# Minibinder variants against a DUF5376 family protein

Target, a DUF5376 family protein from Pseudomonadota: MRIIFEYYFNEVKKEFIPTCDSEFKGDYTPLISYLNDDLGDKSEYKEFLKDILNILINNREEDISSNSWGVDVVGDDVYIFFLYDSDNKQYQIKLPKIEFIFIIRRWIDFLNKSIKDPNYQEVIDSEDAYKWQS

Starting minibinder, 64 residues: MPEPRSREEILADIIRVAYMYLEFSEKAQSSPEQVSKEERQAYYQAAVAYREELRELREELARA

Here is the predicted structure of the unmutated complex.
């Protein structure tokens, strides 16, 4: 799965707001929306992401849902689903936990950058998780 | 005096607004061939606005 990390300019706040998107529209909408869902307070959001990583890496049974997107960990798989229509598979994605961890690590790294270029973007490929797992 | 809204009324609004948020989130994730960057930014801003409304509705529900 290929994900774009980039910025848009918020005219009200006069600042560049980090955002993520999929390179192609497809089954990844729940994941992309999950990553963007709580991006209101960047510092609190980064602490939340770090907690999620800790929970996933240590196999802890804790709730890592966002405001609108639920997350279930079942074995080596992660399910992301829409909290307000949780039985609708149209609004659900399944991905390997290792790929989810990789994406979150790369998203935290992007959020920590002090980029002043409005056209700056990064493209990541979640399949690279299997190259850098160790 | 206006009556406080019932839990049922608040829940109905939560569902409606949640689908509006979902619709604009999906539109904001459209390919460049379908939607311009300016249009995606507008869709994303609409999604953020509905997400904010959804959060306010959840706070109202907690008080109901």
């Amino acid at each position: 799965m290929r994900i774009i990390f980039e910025y848009y300019f918020n005219e009200v706040k006069k600042e560049f707001i980090p955002t993520c998107d999929s390179e192609f529209k497809g089954d990844y909408t729940p994941l992309i929306s999950y990553l963007n869902d709580d991006l209101g307070d960047k510092s609190e959001y980064k602490e939340f992401l770090k907690d999620i990583l800790n929970i996933l890496i240590n196999n802890r049974e804790e709730d890592i849902s966002s405001n609108s997107w639920g997350v279930d960990v079942v074995g080596d798989d992660v399910y992301i689903f829409f909290l307000y229509d949780s039985d609708n598979k149209q609004y659900q994605i399944k991905l390997p936990k290792i790929e989810f961890i990789f994406i979150i690590r790369r998203w935290i790294d992007f959020l920590n950058k002090s980029i002043k270029d409005p056209n700056y973007q990064e493209v990541i490929d979640s399949e690279d998780a299997y190259k850098w797992q160790s | 005096m206006p009556e406080p809204r019932s839990r049922e009324e608040i829940l109905a609004d939560i569902i409606r607004v949640a689908y509006m948020y979902l619709e604009f989130s999906e539109k904001a994730q459209s390919s460049p061939e379908q939607v311009s960057k300016e249009e995606r930014q507008a869709y994303y801003q609409a999604a953020v606005a509905y997400r904010e409304e959804l959060r306010e509705l959840r706070e109202e529900l907690a008080r109901a």

The target site combines an aromatic patch (Trp69, Phe82, Tyr84, Tyr91) with a polar, acidic stretch (Ser33, Asn36, Asp37, Asp38) and strand residues Tyr8 and Asp21. Helix 1 of the starting binder lays Ile14, Ala18 and Leu22 against the aromatic patch, while helix 2 runs past the target's Tyr8, Asp37 and Asn67.

All structures and binding outcomes here are computed predictions, not measurements.

## 1. Leu22Trp and Ala28Asn

Introducing Leu22Trp and Ala28Asn in helix 1 is predicted to impair binding, so the starting design remains the current lead. Leu22 nestles against the target's Trp69, Phe82 and Tyr91, while Ala28 only grazes target Asp21. The variant cannot be placed reliably on the target. Tryptophan may be too bulky for the leucine's space, but the two mutations are not tested separately.

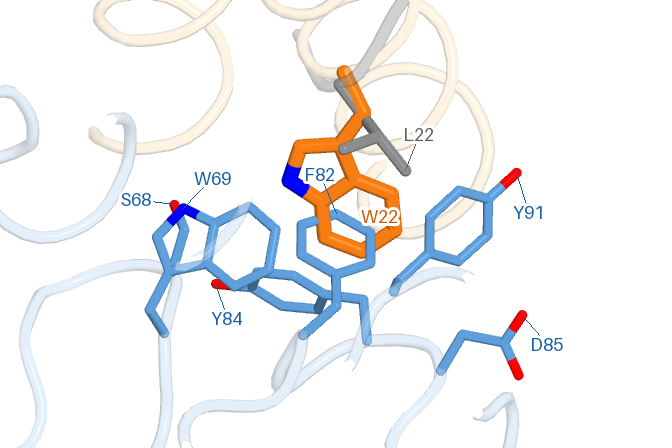
Leu22Trp overlaid on the earlier pose near target Trp69, Phe82 and Tyr91, with the old side chain gray, the new one orange and target residues blue. Throughout, dashed lines are the polar contacts of just the one model drawn; the text counts only contacts that most of the models share.

## 2. Arg51Ala

With Arg51Ala in helix 2, the modelled interaction gets stronger, and this design becomes the current lead. The arginine lies against target Asp37 and hydrogen bonds to its backbone, whereas alanine merely brushes target Asn67. Elsewhere, binder Tyr19 gains packing against target Phe82. The local contacts do not explain the gain, though removing a long side chain may let the helices settle better.

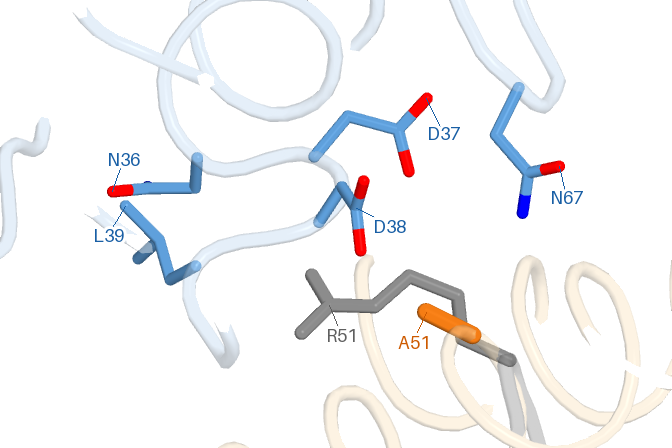
Arg51Ala beside target Asp37, Asp38 and Asn67.

## 3. Gln29Met

Gln29Met in helix 1 weakens the modelled interaction and is dropped. Glutamine hydrogen bonds to the target's Thr29 and Ser33 and rests against its Thr29 and Ile32. Methionine keeps the packing but loses the bonds, and binder Tyr19 comes away from target Phe82. The target's hydroxyl groups probably favor a polar partner here.

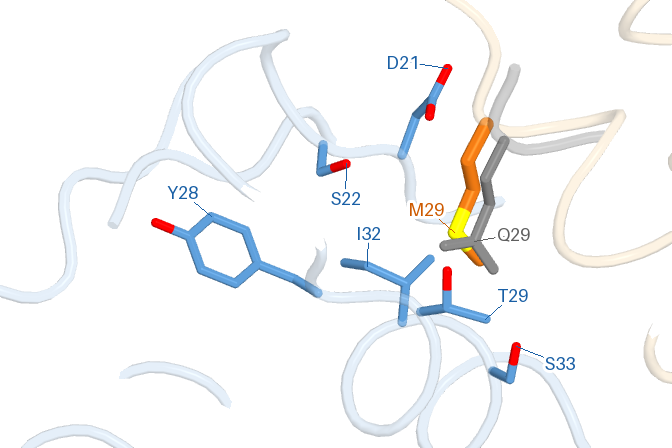
Gln29Met with target Thr29, Ile32 and Ser33.

## 4. Ala18Leu, Ser31Gln and Pro32Val

Predicted binding falls sharply when Ala18Leu, Ser31Gln and Pro32Val are combined, and the current lead stands. Ala18 in helix 1 sits against target Tyr84. In the binder's loop, Pro32 meets target Lys25, which Ser31 scarcely reaches. No dependable binding arrangement emerges for the variant. Leucine could crowd the aromatic patch, or losing proline could loosen the loop.

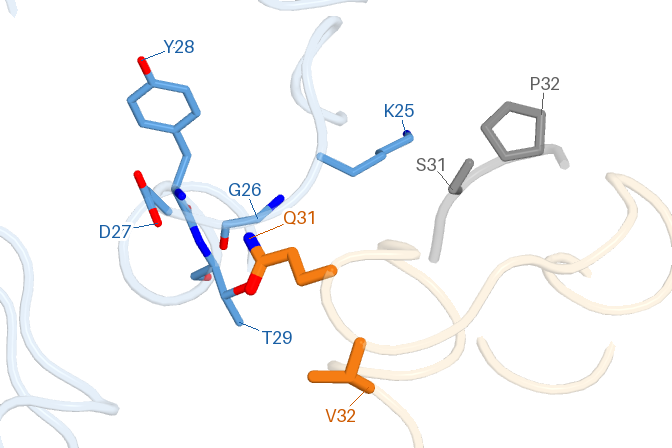
Ser31Gln and Pro32Val overlaid on the earlier pose, near target Lys25, Gly26 and Asp27.

## 5. Glu52Asn

Glu52Asn in helix 2 leaves predicted binding essentially unchanged and is not kept. Neither side chain holds a lasting contact with the target in this design, which may be why removing the charge matters so little.

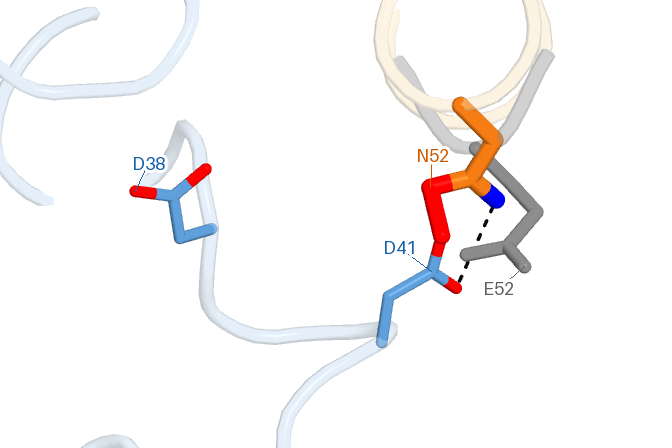
Glu52Asn with target Asp38 and Asp41.

## 6. Ala18Leu and Tyr44Thr

The modelled interaction gets much weaker with Ala18Leu and Tyr44Thr, and both are discarded. In the current lead, Ala18 touches target Tyr84, and Tyr44 in helix 2 lies against target Tyr8, Thr19 and Asn36. The variant's placement is too uncertain to assign contacts. Both designs containing Leu18 fare very poorly, which suggests a tight space at that position, although shortening residue 44 may also contribute.

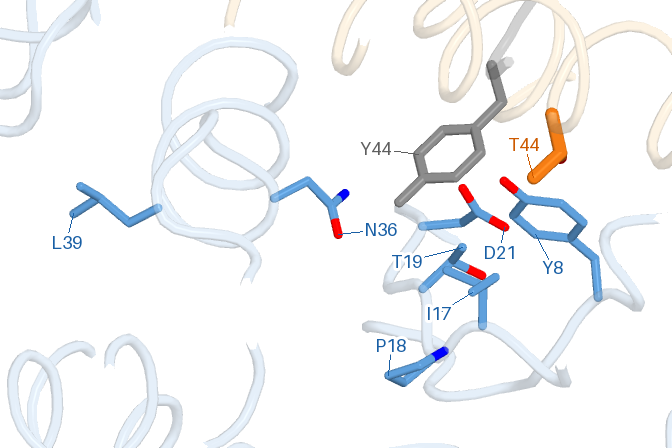
Tyr44Thr among target Tyr8, Thr19 and Asn36.

## 7. Tyr44Arg

Tyr44Arg is predicted to improve binding and joins Arg51Ala in the current lead. The tyrosine's packing against target Tyr8, Thr19 and Asn36 gives way to a salt bridge with target Asp21. Binder Ser25 also gains hydrogen bonds to target Tyr28 and Asp37. A long, positively charged side chain appears to suit this acidic surface better than an aromatic ring.

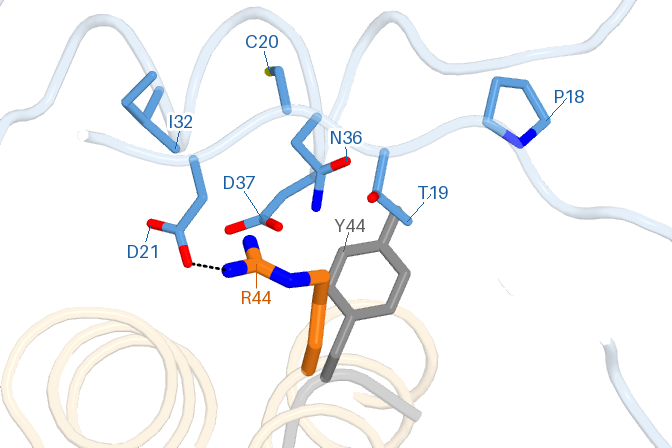
Tyr44Arg near target Asp21, Asn36 and Asp37.

## 8. Ile14Tyr, Leu22Tyr and Ser30Leu

Together, Ile14Tyr, Leu22Tyr and Ser30Leu greatly weaken the modelled interaction, so none is carried forward. In helix 1, Ile14 leans on target Tyr84, and Leu22 fits among target Tyr28, Trp69, Phe82 and Tyr91. Ser30 in the binder's loop only skims the target around Asp27. The variant has no trustworthy pose. As in design 1, a ring at position 22 may overfill the patch, but the accompanying mutations could be responsible.

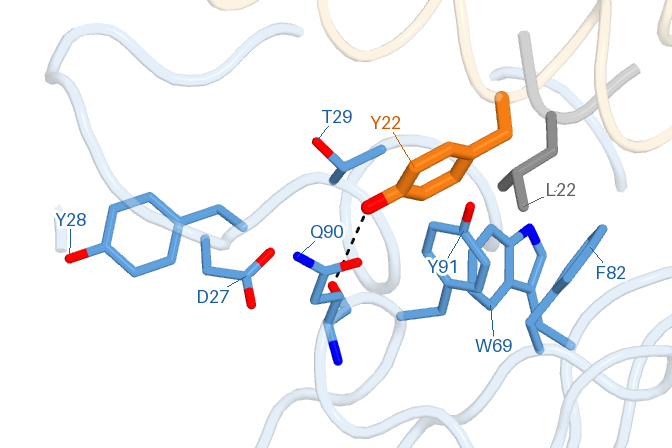
Leu22Tyr among target Tyr28, Trp69, Phe82 and Tyr91.

## 9. Tyr21Gln and Arg58Lys

Pairing Tyr21Gln with Arg58Lys strengthens the modelled interaction, and both enter the current lead. Tyr21 in helix 1 hydrogen bonds to target Asp37 and Trp69 and presses against the aromatic patch. Glutamine bonds instead to target Ser33, Asp38 and Ser68. Its flexible amide, both donor and acceptor, plausibly fits these polar groups better.

In helix 2, Lys58 keeps the arginine's packing and backbone hydrogen bond with target Asn67, while trading a bond to that side chain for one to target Tyr84.

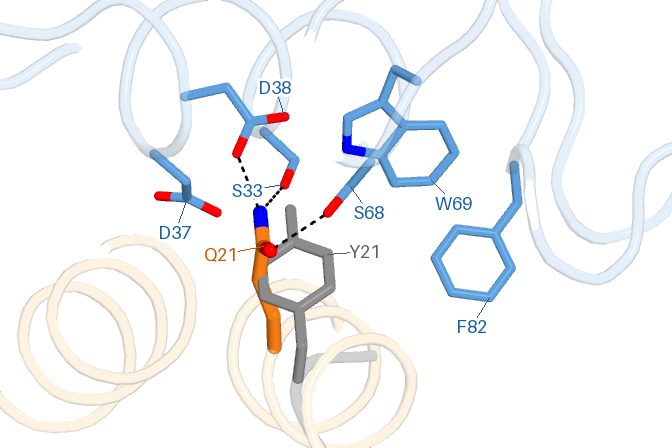
Tyr21Gln with target Ser33, Asp37, Asp38, Ser68 and Trp69.

## 10. Lys58Arg

Restoring arginine through Lys58Arg makes no appreciable difference to predicted binding, so lysine stays. Both residues lie along target Asn67 and hydrogen bond to it and to target Tyr84. Because this design retains Gln21 with the original Arg58, it points to Tyr21Gln as the main source of the gain in design 9.

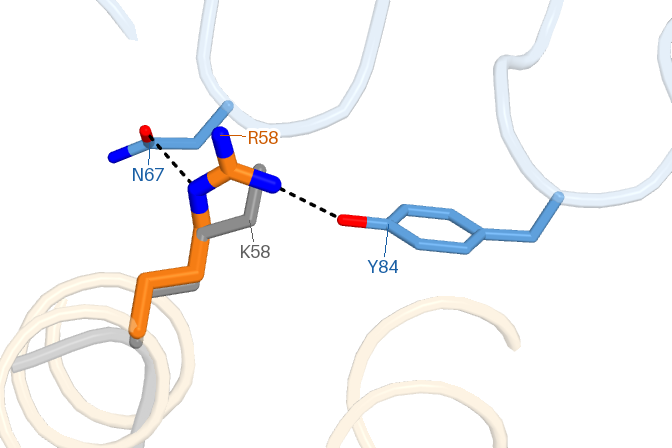
Lys58Arg beside target Asn67 and Tyr84.

## 11. Arg40Ile, Gln41Lys and Lys58Tyr

Predicted binding improves with Arg40Ile, Gln41Lys and Lys58Tyr, all in helix 2, making this the current lead. Arg40 hardly reaches target Asp21, whereas Ile40 rests against target Lys25. Lys41 preserves the glutamine's contact with target Tyr8. Tyr58 still meets target Asn67 and hydrogen bonds to target Tyr84, but loses the bond to the Asn67 backbone.

Isoleucine against the lysine's hydrocarbon stem may help, as may removing a positive charge nearby. No single mutation can be credited, however.

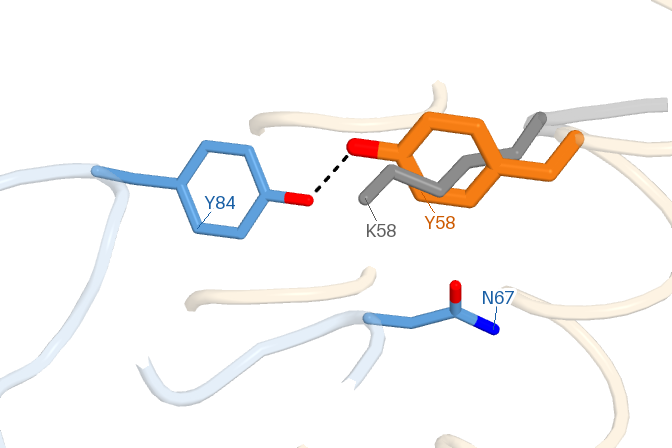
Lys58Tyr beside target Asn67 and Tyr84.

## 12. Tyr58Trp

The modelled interaction holds about steady with Tyr58Trp, and the current lead keeps tyrosine. Tryptophan retains the contact with target Asn67 and the hydrogen bond to target Tyr84, and adds packing against that ring. The position seems tolerant of varied side chains that can reach both residues and donate a hydrogen bond.

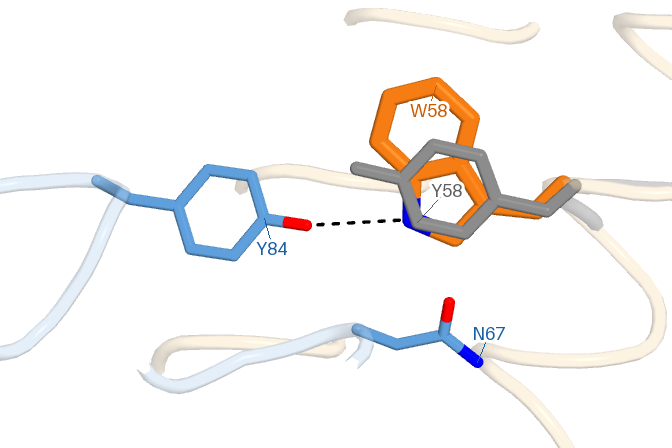
Tyr58Trp next to target Asn67 and Tyr84.

## 13. Val48His

Val48His in helix 2 is predicted to impair binding and is set aside. Valine simply rests on target Asp37, while histidine hydrogen bonds to target Tyr8, Asn36 and Asp37. Meanwhile, binder Ile40 and Lys41 lose their packing against target Lys25 and Tyr8, and binder Gln29 loses its bond to the backbone of target Gly26. The larger side chain may win its local bonds by displacing other parts of the interface.

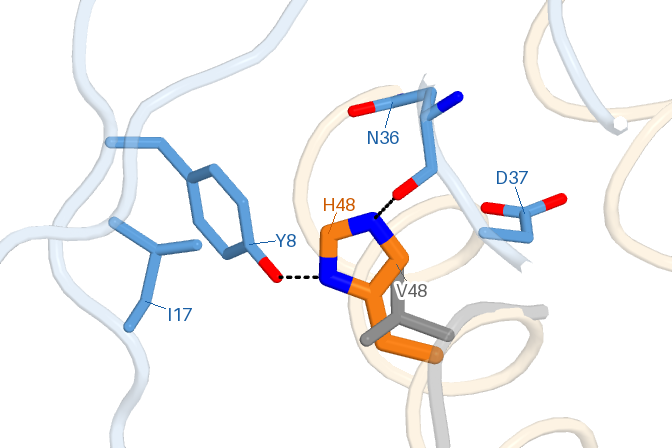
Val48His with target Tyr8, Asn36 and Asp37.

## 14. Lys41Ala and Val48Phe

With Lys41Ala and Val48Phe, the modelled interaction gets weaker, leaving the current lead in place. Alanine gives up most of the lysine's contact with target Tyr8. Phenylalanine replaces the valine's packing against target Asp37 with only glancing contacts. The same contacts of binder Gln29 and Ile40 disappear as in design 13, which suggests that bulk at position 48 is disruptive, though Lys41Ala may share the cost.

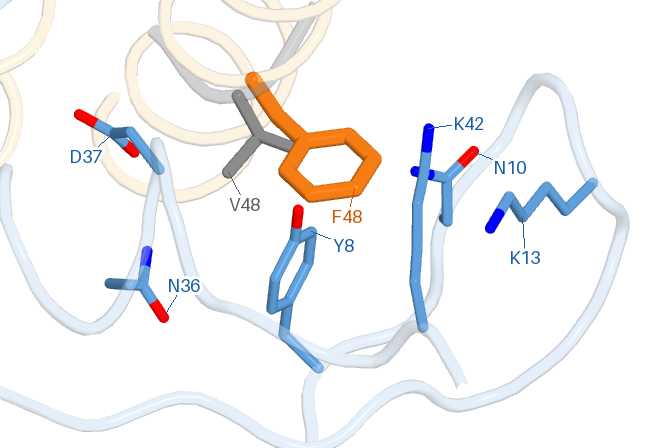
Val48Phe near target Tyr8, Asn36, Asp37 and Lys42.

## 15. Arg44Tyr

The reversion Arg44Tyr impairs predicted binding, so arginine is retained. In the current lead, Arg44 forms salt bridges with target Asp21 and Asp37. Tyrosine lies against target Tyr8, Asp21 and Ile32 and hydrogen bonds to that aspartate, but cannot balance its charge. Together with design 7, this supports charge pairing as the likely advantage of arginine.

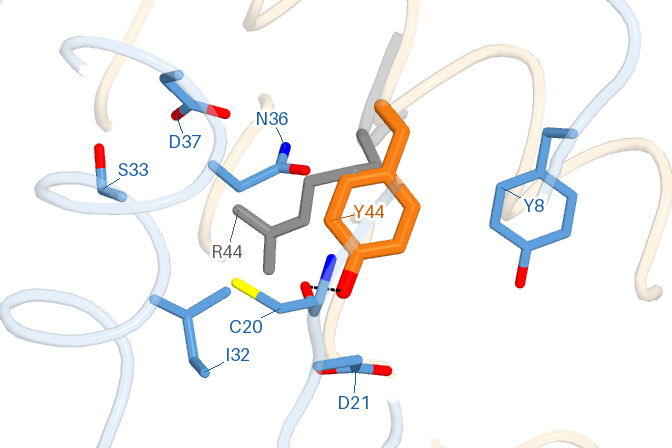
Arg44Tyr among target Tyr8, Asp21, Ile32 and Asp37.

## 16. Tyr19Phe

Tyr19Phe in helix 1 is roughly neutral for predicted binding and is not adopted. Both rings contact target Phe82. Phenylalanine lacks the hydroxyl that bonds to the backbone of target Tyr84 and packs against that residue instead, so the hydroxyl appears dispensable.

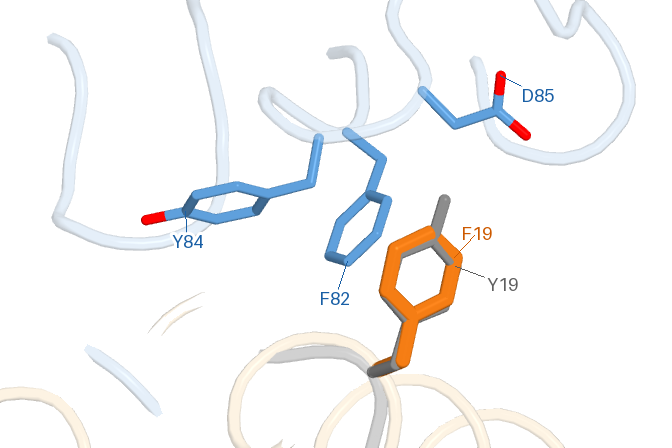
Tyr19Phe with target Phe82, Tyr84 and Asp85.

## The final design and what the target favors

The best overall is design 11: MPEPRSREEILADIIRVAYMQLEFSEKAQSSPEQVSKEEIKAYRQAAVAYAEELRELYEELARA

It differs from the start by Tyr21Gln, Arg40Ile, Gln41Lys, Tyr44Arg, Arg51Ala and Arg58Tyr. Its predicted binding is far stronger, and its interface is modelled with confidence.

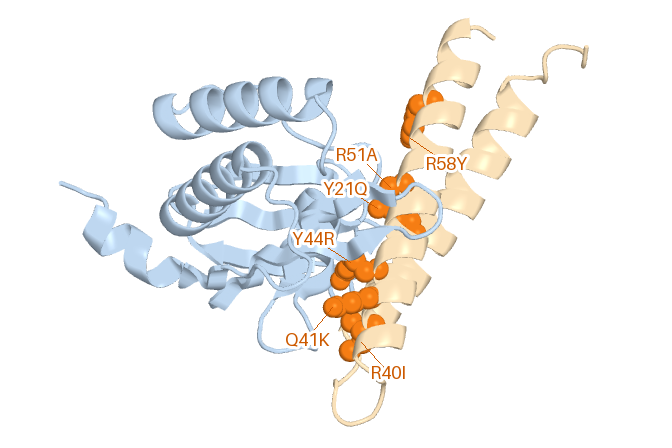
The final complex, with the target pale blue, the binder pale orange and side chains that differ from the start as orange spheres.

Against the target's aromatic patch, the predictions favor keeping the binder's aliphatic Ile14, Ala18 and Leu22, with either tyrosine or phenylalanine at 19. Every design that enlarges 14, 18 or 22 fares worse, although each carries other mutations too.

Along the polar, acidic surface, they favor hydrogen-bonding glutamines at binder positions 21 and 29, arginine at 44 to pair with target Asp21 and Asp37, and the small Val48 and Ala51 over target Asp37. Binder Ile40 and Lys41 supply packing of uncertain individual value, and position 58 accepts long or aromatic hydrogen bond donors.

The predictions argue against tyrosine at binder positions 21 and 44, methionine at 29, a ring at 48 and arginine at 51, even where those side chains make attractive local contacts.